Shaping an antibody Fv against a DUF86 domain-containing protein

The target, a DUF86 domain-containing protein from Bacteria candidate phyla, presents helices and loops in which aromatic rings sit beside charged and polar groups. A binder must cover the rings without stranding those groups, which need new partners once water is pushed aside. Every structure and binding outcome here comes from computational prediction, not measurement.

The target sequence is: MFLGLFGGNKSSERGRRATTGFLKPYDKARITSEWGRIEQLVSAGSPSAIKEAVLAADKLLDYALAQISSGETMGERLKNSFSAFPRDVYQGLWDAHKARNAMVHEINYDLSVLMAKEVLGKFKRGFMALGASLSN

The starting Fv, with each chain numbered sequentially, is: VH: EVQLVESGGGLVQPGGSLRLSCAASGFTLSGYLMVWVRQAPGKGLEWVAFIFLYDGDTYYADTMKGRFTISRDNSKNTLYLQMNSLRAEDTAVYYCTRHDNAPFGFDVWGQGTLVTVSS VL: DIQMTQSPSSLSASVGDRVTITCSASSSVLNLYWYQQKPGKSPKPWIYRASNLDSGVPSRFSGSGSGTDFTLTISSLQPEDFATYYCQHDSPKSFTFGQGTKVEIK

Predicted starting complex, target first:
Amino acid sequence: MFLGLFGGNKSSERGRRATTGFLKPYDKARITSEWGRIEQLVSAGSPSAIKEAVLAADKLLDYALAQISSGETMGERLKNSFSAFPRDVYQGLWDAHKARNAMVHEINYDLSVLMAKEVLGKFKRGFMALGASLSN
Amino acid sequence: EVQLVESGGGLVQPGGSLRLSCAASGFTLSGYLMVWVRQAPGKGLEWVAFIFLYDGDTYYADTMKGRFTISRDNSKNTLYLQMNSLRAEDTAVYYCTRHDNAPFGFDVWGQGTLVTVSS
Amino acid sequence: DIQMTQSPSSLSASVGDRVTITCSASSSVLNLYWYQQKPGKSPKPWIYRASNLDSGVPSRFSGSGSGTDFTLTISSLQPEDFATYYCQHDSPKSFTFGQGTKVEIK
């Protein structure tokens, strides 16, 4: 319940901005910068660097989705963003997020450099669909 | 050939119930966001309900909430709309449509099925 | 939810005329779609992402606009273009159509 008079308590203030659905130039530039760092982690090739790269990409997507959609969780924000992505890109983002969850929650789950590049490719296409300029 | 075919429309009295079906062919229904859209005679298009492709969560326009239930049967590749407590203002052609995300939006529509609610 | 207002609600025009239809949103929209509907038929996808023609749409159609104000233009109206045109946008948990613009023969 919302008591707008006494607090100006518009539950929509936070939600309204998120539901209008596009990235600002600052957000695009931040994504481009952070992506470069993620790629360097993968190039290092160690299991810990690869894990860090996938975690960073997932968190960067969560940041991006928080700018364009509502939701308390990454999964909810991703669900609410279906119209921001082509269907194949969107399916890839769901798969990449699931791979990140498996990596975090399943003991002995290991992600090879090749698998990490595939997962990161899915995140990358998502960021490009949101208008970020990512080379390659 | 990608196709949606609605059925189950007809004449019903106020307070009555009706179940609409939408048979999908040429694609797997569960891979798409599926939506019911209606159009009252001489009026515009209005979304009614949709079912989300990944978790099957359902969403309803405020005026239908509590009265209508969207569902799907993946084994029959069929979408349903159960309509209860029907009112005269529910009289419309009901379309089944799929949403192909950005950039294409609602890319496939059925022919529609007419629901008439009158005493 | 974002309101979508089309203008005009209807218009009468002759074959060969240039026709312009507008769609205004109460706040910025990410994707704006246009659909064509003829009497007794289901809507057809017509323009996606404000300016891209769907497959099979004649080049006399164009779409423009961003943010809150969008336009569908027919450069030289043909007999088969007499229809109702709807704009539409997606919200996270809803879909909003404009009220429609009926294009009639004069």
């Amino acid at each position: 319940m919302f008591l707008g008079l006494f607090g100006g308590n518009k539950s929509s203030e936070r939600g309204r901005r998120a539901t209008t659905g596009f990235l600002k130039p600052y957000d695009k530039a931040r994504i481009t910068s952070e992506w470069g760092r993620i790629e360097q982690l993968v190039s290092a090739g160690s299991p810990s660097a690869i894990k860090e790269a996938v975690l960073a990409a997932d968190k960067l997507l969560d940041y991006a989705l928080a700018q364009i959609s509502s939701g308390e969780t990454m999964g909810e924000r991703l669900k609410n963003s279906f119209s921001a992505f082509p269907r194949d890109v969107y399916q890839g983002l769901w798969d990449a997020h699931k791979a990140r969850n498996a990596m975090v929650h399943e003991i002995n789950y290991d992600l090879s450099v090749l698998m990490a590049k595939e997962v990161l490719g899915k995140f990358k296409r998502g960021f490009m669909a949101l208008g970020a300029s990512l080379s390659n | 050939e990608v196709q949606l075919v609605e059925s189950g429309g007809g004449l019903v009295q106020p307070g009555g119930s009706l179940r609409l079906s939408c048979a999908a062919s040429g694609f797997t229904l569960s891979g798409y966001l599926m939506v019911w859209v209606r159009q009252a005679p001489g009026k515009g298009l209005e979304w009614v309900a949709f079912i989300f492709l990944y978790d099957g969560d359902t969403y309803y326009a405020d005026t239908m909430k509590g009265r209508f239930t969207i569902s799907r049967d993946n084994s029959k590749n069929t979408l349903y709309l159960q309509m209860n407590s029907l009112r005269a203002e529910d009289t419309a052609v009901y379309y089944c449509t799929r949403h192909d995300n950005a950039p294409f939006g609602f890319d496939v529509w059925g022919q529609g099925t007419l629901v008439t609610v009158s005493s | 939810d974002i309101q979508m207002t089309q203008s005009p609600s209807s218009l009468s025009a002759s074959v060969g005329d240039r026709v312009t239809i507008t769609c205004s949103a109460s706040s910025s929209v990410l994707n704006l779609y246009w659909y064509q509907q003829k009497p007794g038929k289901s809507p057809k996808p017509w323009i996606y992402r404000a300016s891209n023609l769907d497959s099979g749409v004649p080049s006399r159609f164009s779409g423009s606009g961003s943010g809150t104000d969008f336009t569908l233009t027919i450069s030289s109206l043909q007999p088969e273009d007499f229809a109702t045109y709807y704009c539409q946008h997606d919200s996270p948990k809803s879909f909003t159509f404009g009220q429609g613009t009926k294009v009639e023969i004069k």

The starting design has no reliable placement on the target, so its contacts are unknown. The first variant changes L to I at position 29 of the heavy chain, in CDR-H1. Set against the target, it shows a predicted loss in affinity. The substitution moves a branch closer to the backbone, but the placement remains uncertain and no contact explains the loss.

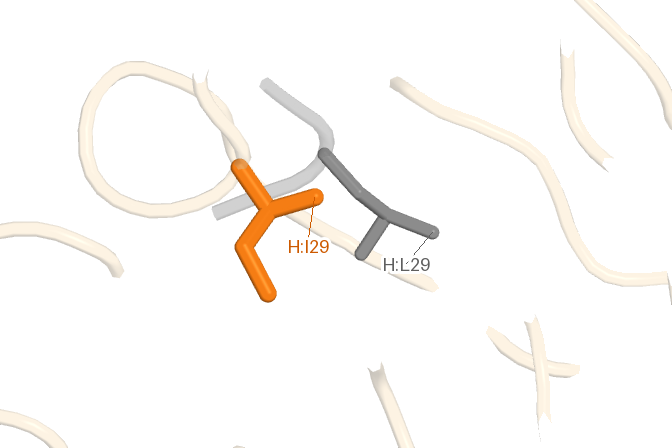
Heavy L to I at position 29, with no target residue near enough to draw; close-ups show old side chains in gray, new ones in orange and target residues in blue. Here and below, any dashes link polar atoms that lie close in one sampled model; the text goes by what most predictions agree on, which may be fewer bonds.

Next comes F to W at heavy position 52, in CDR-H2. Predicted affinity worsens. The Fv still fails to settle, so we cannot tell whether the larger ring crowds anything.

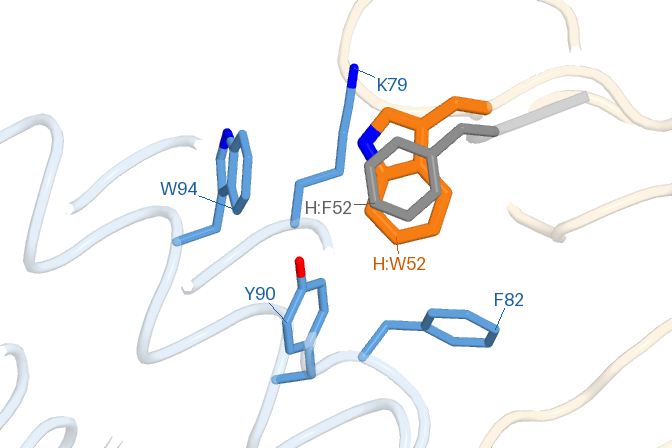
Heavy F to W at position 52, with target K79, F82, Y90 and W94.

A to R at heavy position 102 puts a long, positive side chain into CDR-H3. Modelled affinity is diminished relative to the starting design, again with no dependable contacts to interpret.

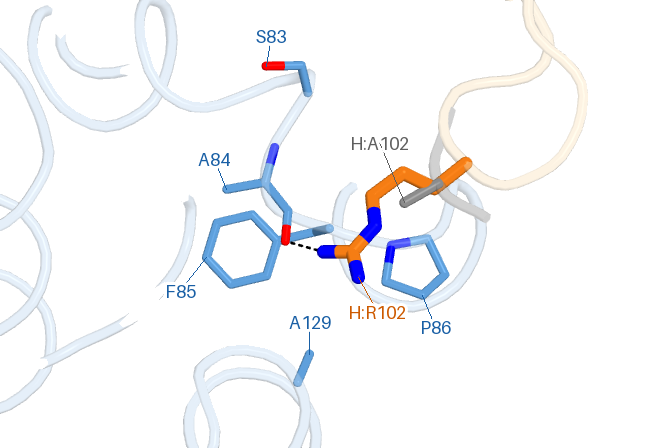
Heavy A to R at position 102, with target S83, A84, F85 and P86.

A to K at the same position offers an amine as the charged group. This variant is predicted to perform worse than the start and is also unplaced. Together, the two results suggest that a flexible cation is unhelpful here.

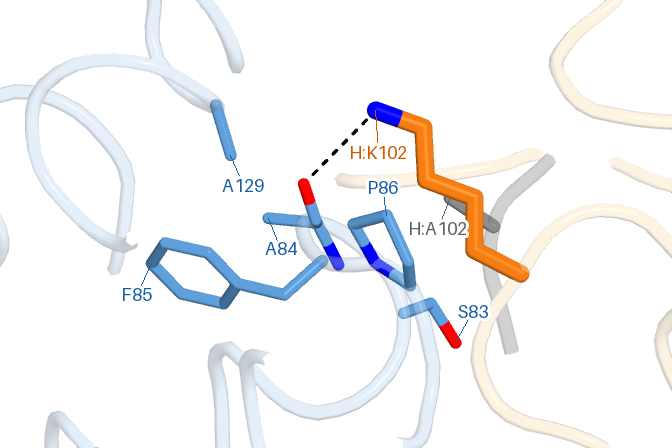
Heavy A to K at position 102, with target S83, A84, F85 and P86.

Now take F to Y at heavy position 52 with K to D at light position 93, a charge reversal in CDR-L3. Should both be made, recognition of the target is expected to deteriorate. No clear binding mode emerges, and the two effects cannot be separated.

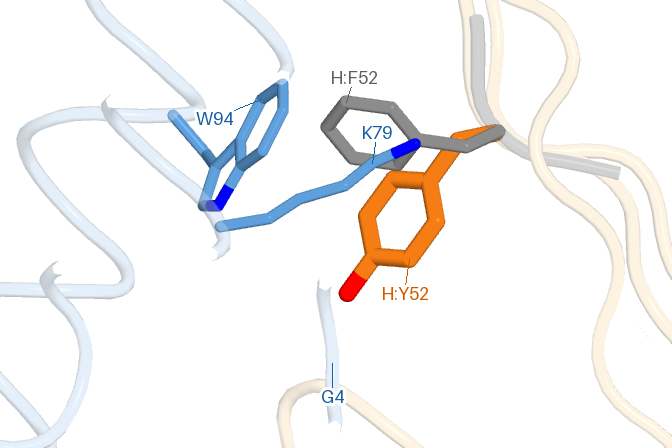
Heavy F to Y at position 52, the old binder overlaid on the new pose, with target G4, K79 and W94.

S to I at light position 28 replaces a small polar residue in CDR-L1 with a branched hydrocarbon. Predicted affinity increases, and this becomes the best design so far. The Fv now takes a defined position, with light I28 resting against target F22. Burying hydrocarbon against that ring plausibly helps it settle.

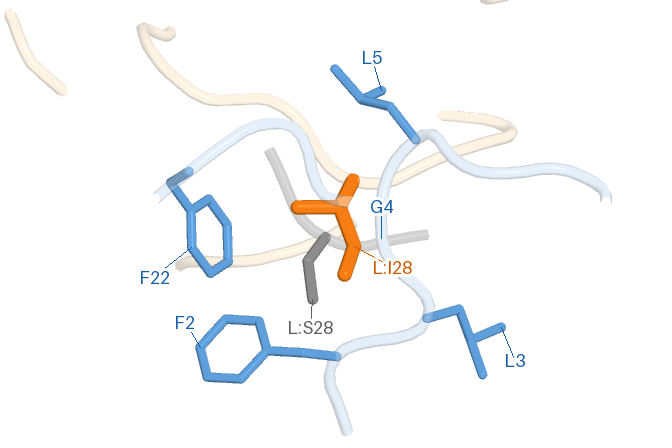
Light S to I at position 28, with target F2, L3, L5 and F22.

On this background, we combine D to Q at heavy position 57 with D to K at light position 90. Heavy D57 forms a salt bridge with target K79, and light D90 lies against target S83. The variant shows a predicted loss in affinity, and its placement becomes uncertain. Removing a partner for K79 could be responsible, as could crowding S83 with a long lysine.

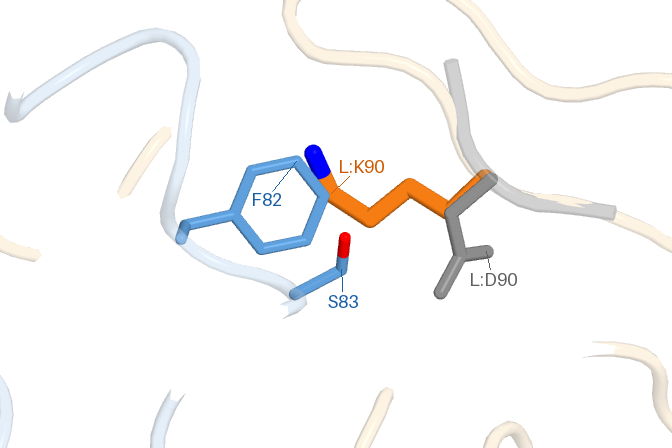
Light D to K at position 90, the variant overlaid on the earlier pose, with target F82 and S83.

F to Y at heavy position 52 now appears alone. The phenylalanine nestles among target K79, F82 and Y90. Predicted affinity worsens sharply, and the defined binding mode disappears. A hydroxyl may find neither room nor a hydrogen-bond partner here. A snug, nonpolar space would also fit the earlier tryptophan result.

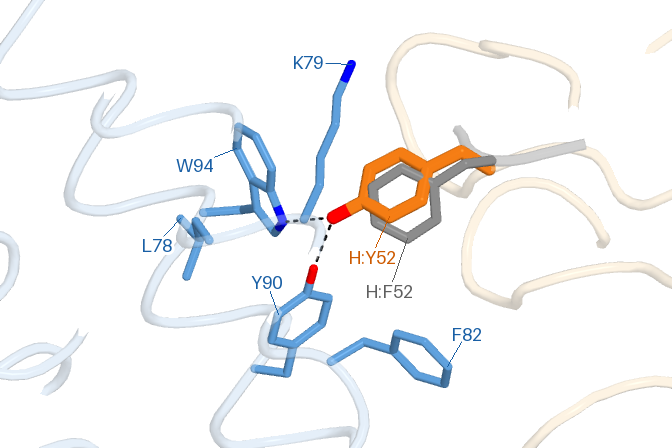
Heavy F to Y at position 52, with target L78, K79, F82, Y90 and W94.

The same substitution, F to Y, is made at light position 95, where the CDR-L3 ring contacts target F82. Modelled affinity is roughly retained, and the substitution is not carried forward. The tyrosine only grazes F82, and the Fv shifts. Heavy F52 reaches target W94, and heavy L53 and Y54 reach F82. Meanwhile, heavy H99 leaves F82, heavy D100 loses a salt bridge to target R87, and heavy A102 loses a backbone hydrogen bond to target F85. These gains and losses appear to cancel.

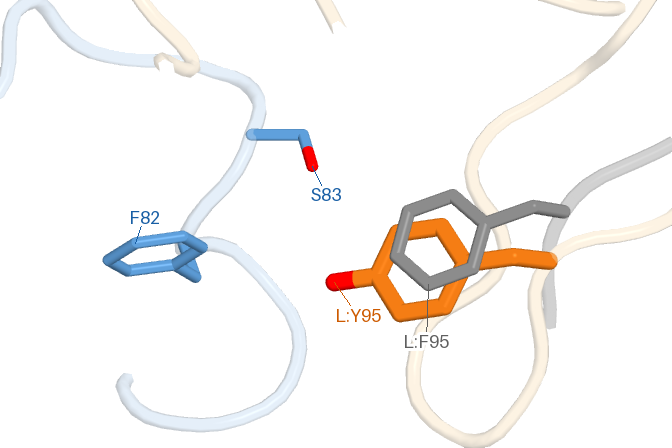
Light F to Y at position 95, with target F82 and S83.

D to G at heavy position 55 removes a CDR-H2 carboxylate that, like heavy D57, pairs with target K79. This variant is predicted to perform far worse than the best design so far, and it has no dependable placement. The lost salt bridge is the likely cause, though glycine may also loosen the loop.

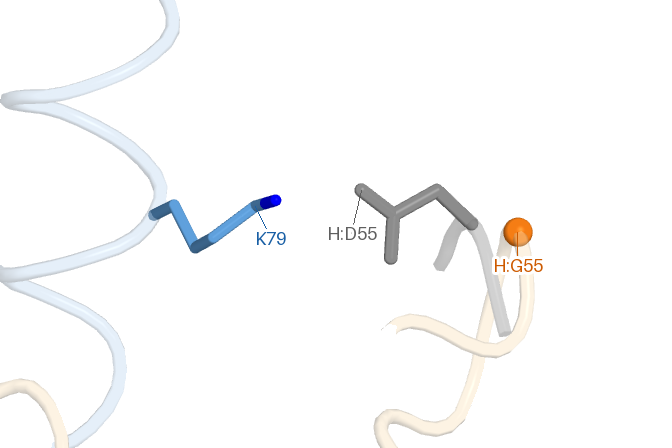
Heavy D to G at position 55, the variant overlaid on the earlier pose, with target K79.

Consider Y to L at heavy position 59 with N to V at light position 31. Heavy Y59 hydrogen-bonds to target K79, and light N31 to the backbone of target S83. With both substitutions, recognition is expected to deteriorate greatly. The Fv again becomes hard to place. Neither new side chain can hydrogen-bond, so either or both may leave a polar target group unsatisfied.

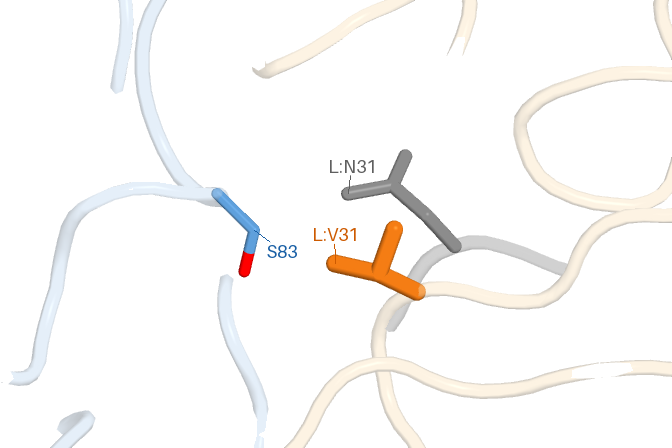
Light N to V at position 31, with target S83.

The next variant pairs A to Y at heavy position 102 with S to L at light position 91. Heavy A102 makes a backbone-to-backbone hydrogen bond with target F85, while light S91 just brushes target F82. Predicted affinity increases, and both substitutions are kept. Heavy Y102 spreads across target S83, A84, F85 and P86, whereas light L91 still only brushes F82. As the Fv shifts, heavy F52, Y54 and D55 engage target W94, while heavy D100 lets go of target R87 and light L30 of target F22. The tyrosine's broad coverage is a plausible contributor, but no variant isolates it.

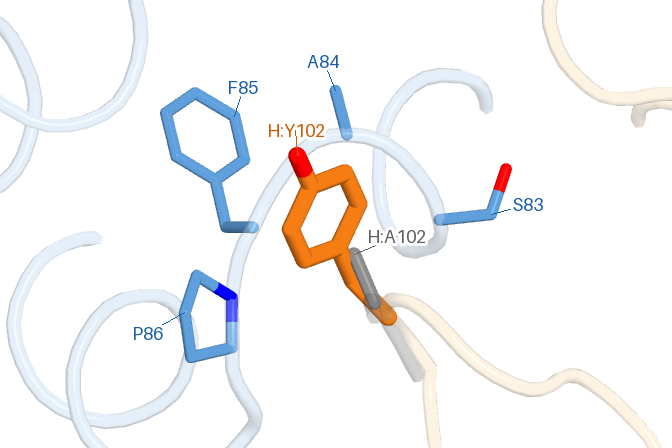
Heavy A to Y at position 102, with target S83, A84, F85 and P86.

From there, we change N to P at heavy position 101 and Y to S at heavy position 102. N101 hydrogen-bonds to the backbone of target F82 and lies against F82 and R87, while Y102 covers target S83 through P86. The result is a large predicted loss in affinity, with no trustworthy placement. Proline cannot donate a hydrogen bond and constrains the loop, and serine covers little surface, so both may contribute.

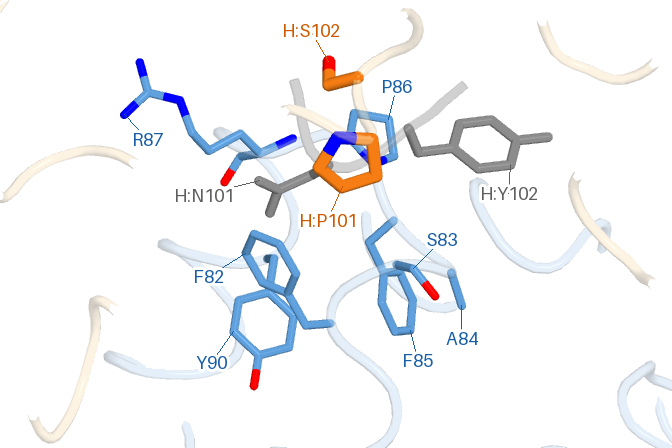
Heavy N to P at position 101 and Y to S at position 102, with target F82 through R87 and Y90.

K to A at light position 93 trims a lysine that makes no lasting target contact. Predicted affinity improves, giving a new best design so far. Light A93 fits against target F2 and N80. In the adjusted complex, light D90 gains a backbone hydrogen bond to target S83 and light L91 reaches target A84, although D90 leaves target F82 and light P92 leaves N80. A small, neutral side chain probably lets this loop approach more closely. The earlier aspartate, tested alongside another substitution, says little about this position.

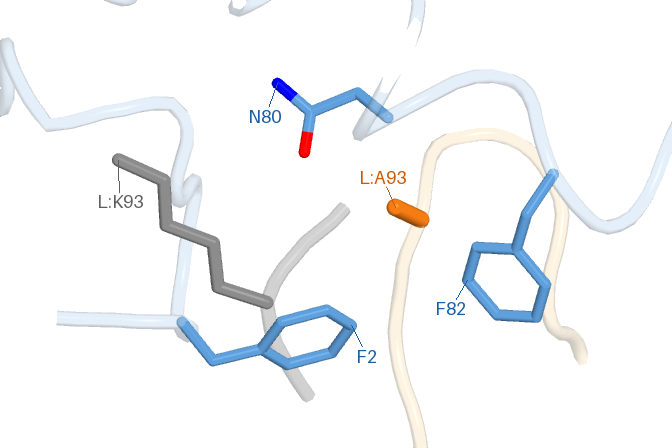
Light K to A at position 93, the old binder overlaid on the new pose, with target F2, N80 and F82.

Y to L at heavy position 59 is then combined with L to G at light position 30. Heavy Y59 contacts target M1 and F2 and hydrogen-bonds to K79, while light L30 skims target G21. Modelled affinity is greatly diminished. Light G30 still skims G21, but the Fv shifts: heavy L59 and F50 meet target L5, and heavy F52 and D57 meet target F6. Heavy F52 loses target F82, and heavy Y54 and D55 lose their hold on target W94. Both variants lacking Y59 fare badly, which suggests that it helps position CDR-H2, though each carries a second substitution.

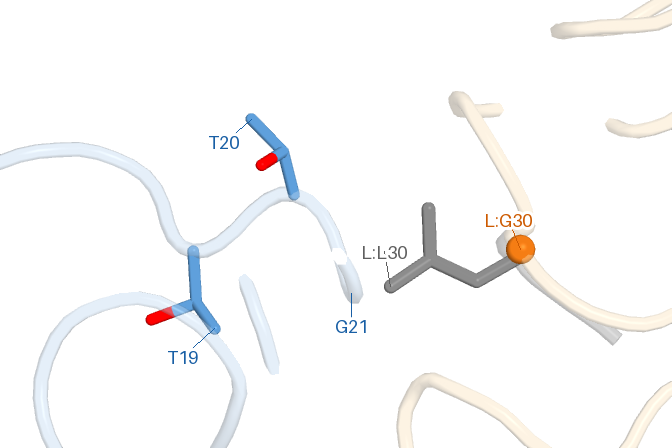
Light L to G at position 30, with target T19, T20 and G21.

The best design overall carries heavy Y102 and light I28, L91 and A93. It is predicted to bind far better than the start, with a confidently modelled interface.

Its sequence is: VH: EVQLVESGGGLVQPGGSLRLSCAASGFTLSGYLMVWVRQAPGKGLEWVAFIFLYDGDTYYADTMKGRFTISRDNSKNTLYLQMNSLRAEDTAVYYCTRHDNYPFGFDVWGQGTLVTVSS VL: DIQMTQSPSSLSASVGDRVTITCSASSIVLNLYWYQQKPGKSPKPWIYRASNLDSGVPSRFSGSGSGTDFTLTISSLQPEDFATYYCQHDLPASFTFGQGTKVEIK

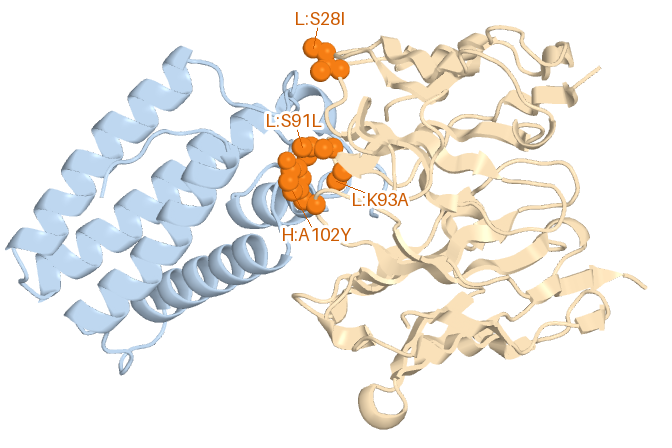
The final complex, with the target in pale blue, the binder in pale orange and the side chains that differ from the start as orange spheres.

The predictions favor a binder that encloses target F82 and gives target K79 polar partners. Heavy L33, F52, H99 and N101 and light F95 surround F82, while heavy D55 and D57 supply carboxylates to K79 and heavy Y59 adds a hydrogen bond. Heavy F52 and Y54 lay aromatic rings against target Y90 and W94, and heavy G31 and Y32 hydrogen-bond to target R87.

Along target F82 to P86, the models favor hydrogen-bonding side chains at heavy 101 and light 31 and 90, with a broad ring at heavy 102, although that evidence comes from paired substitutions. They also favor a small, neutral residue at light 93 and a hydrophobic one at light 28, even though the F22 contact is not evident in the final interface. They argue against enlarging or hydroxylating heavy F52, putting a cation at heavy 102, or stripping away the polar partners of target K79 and S83.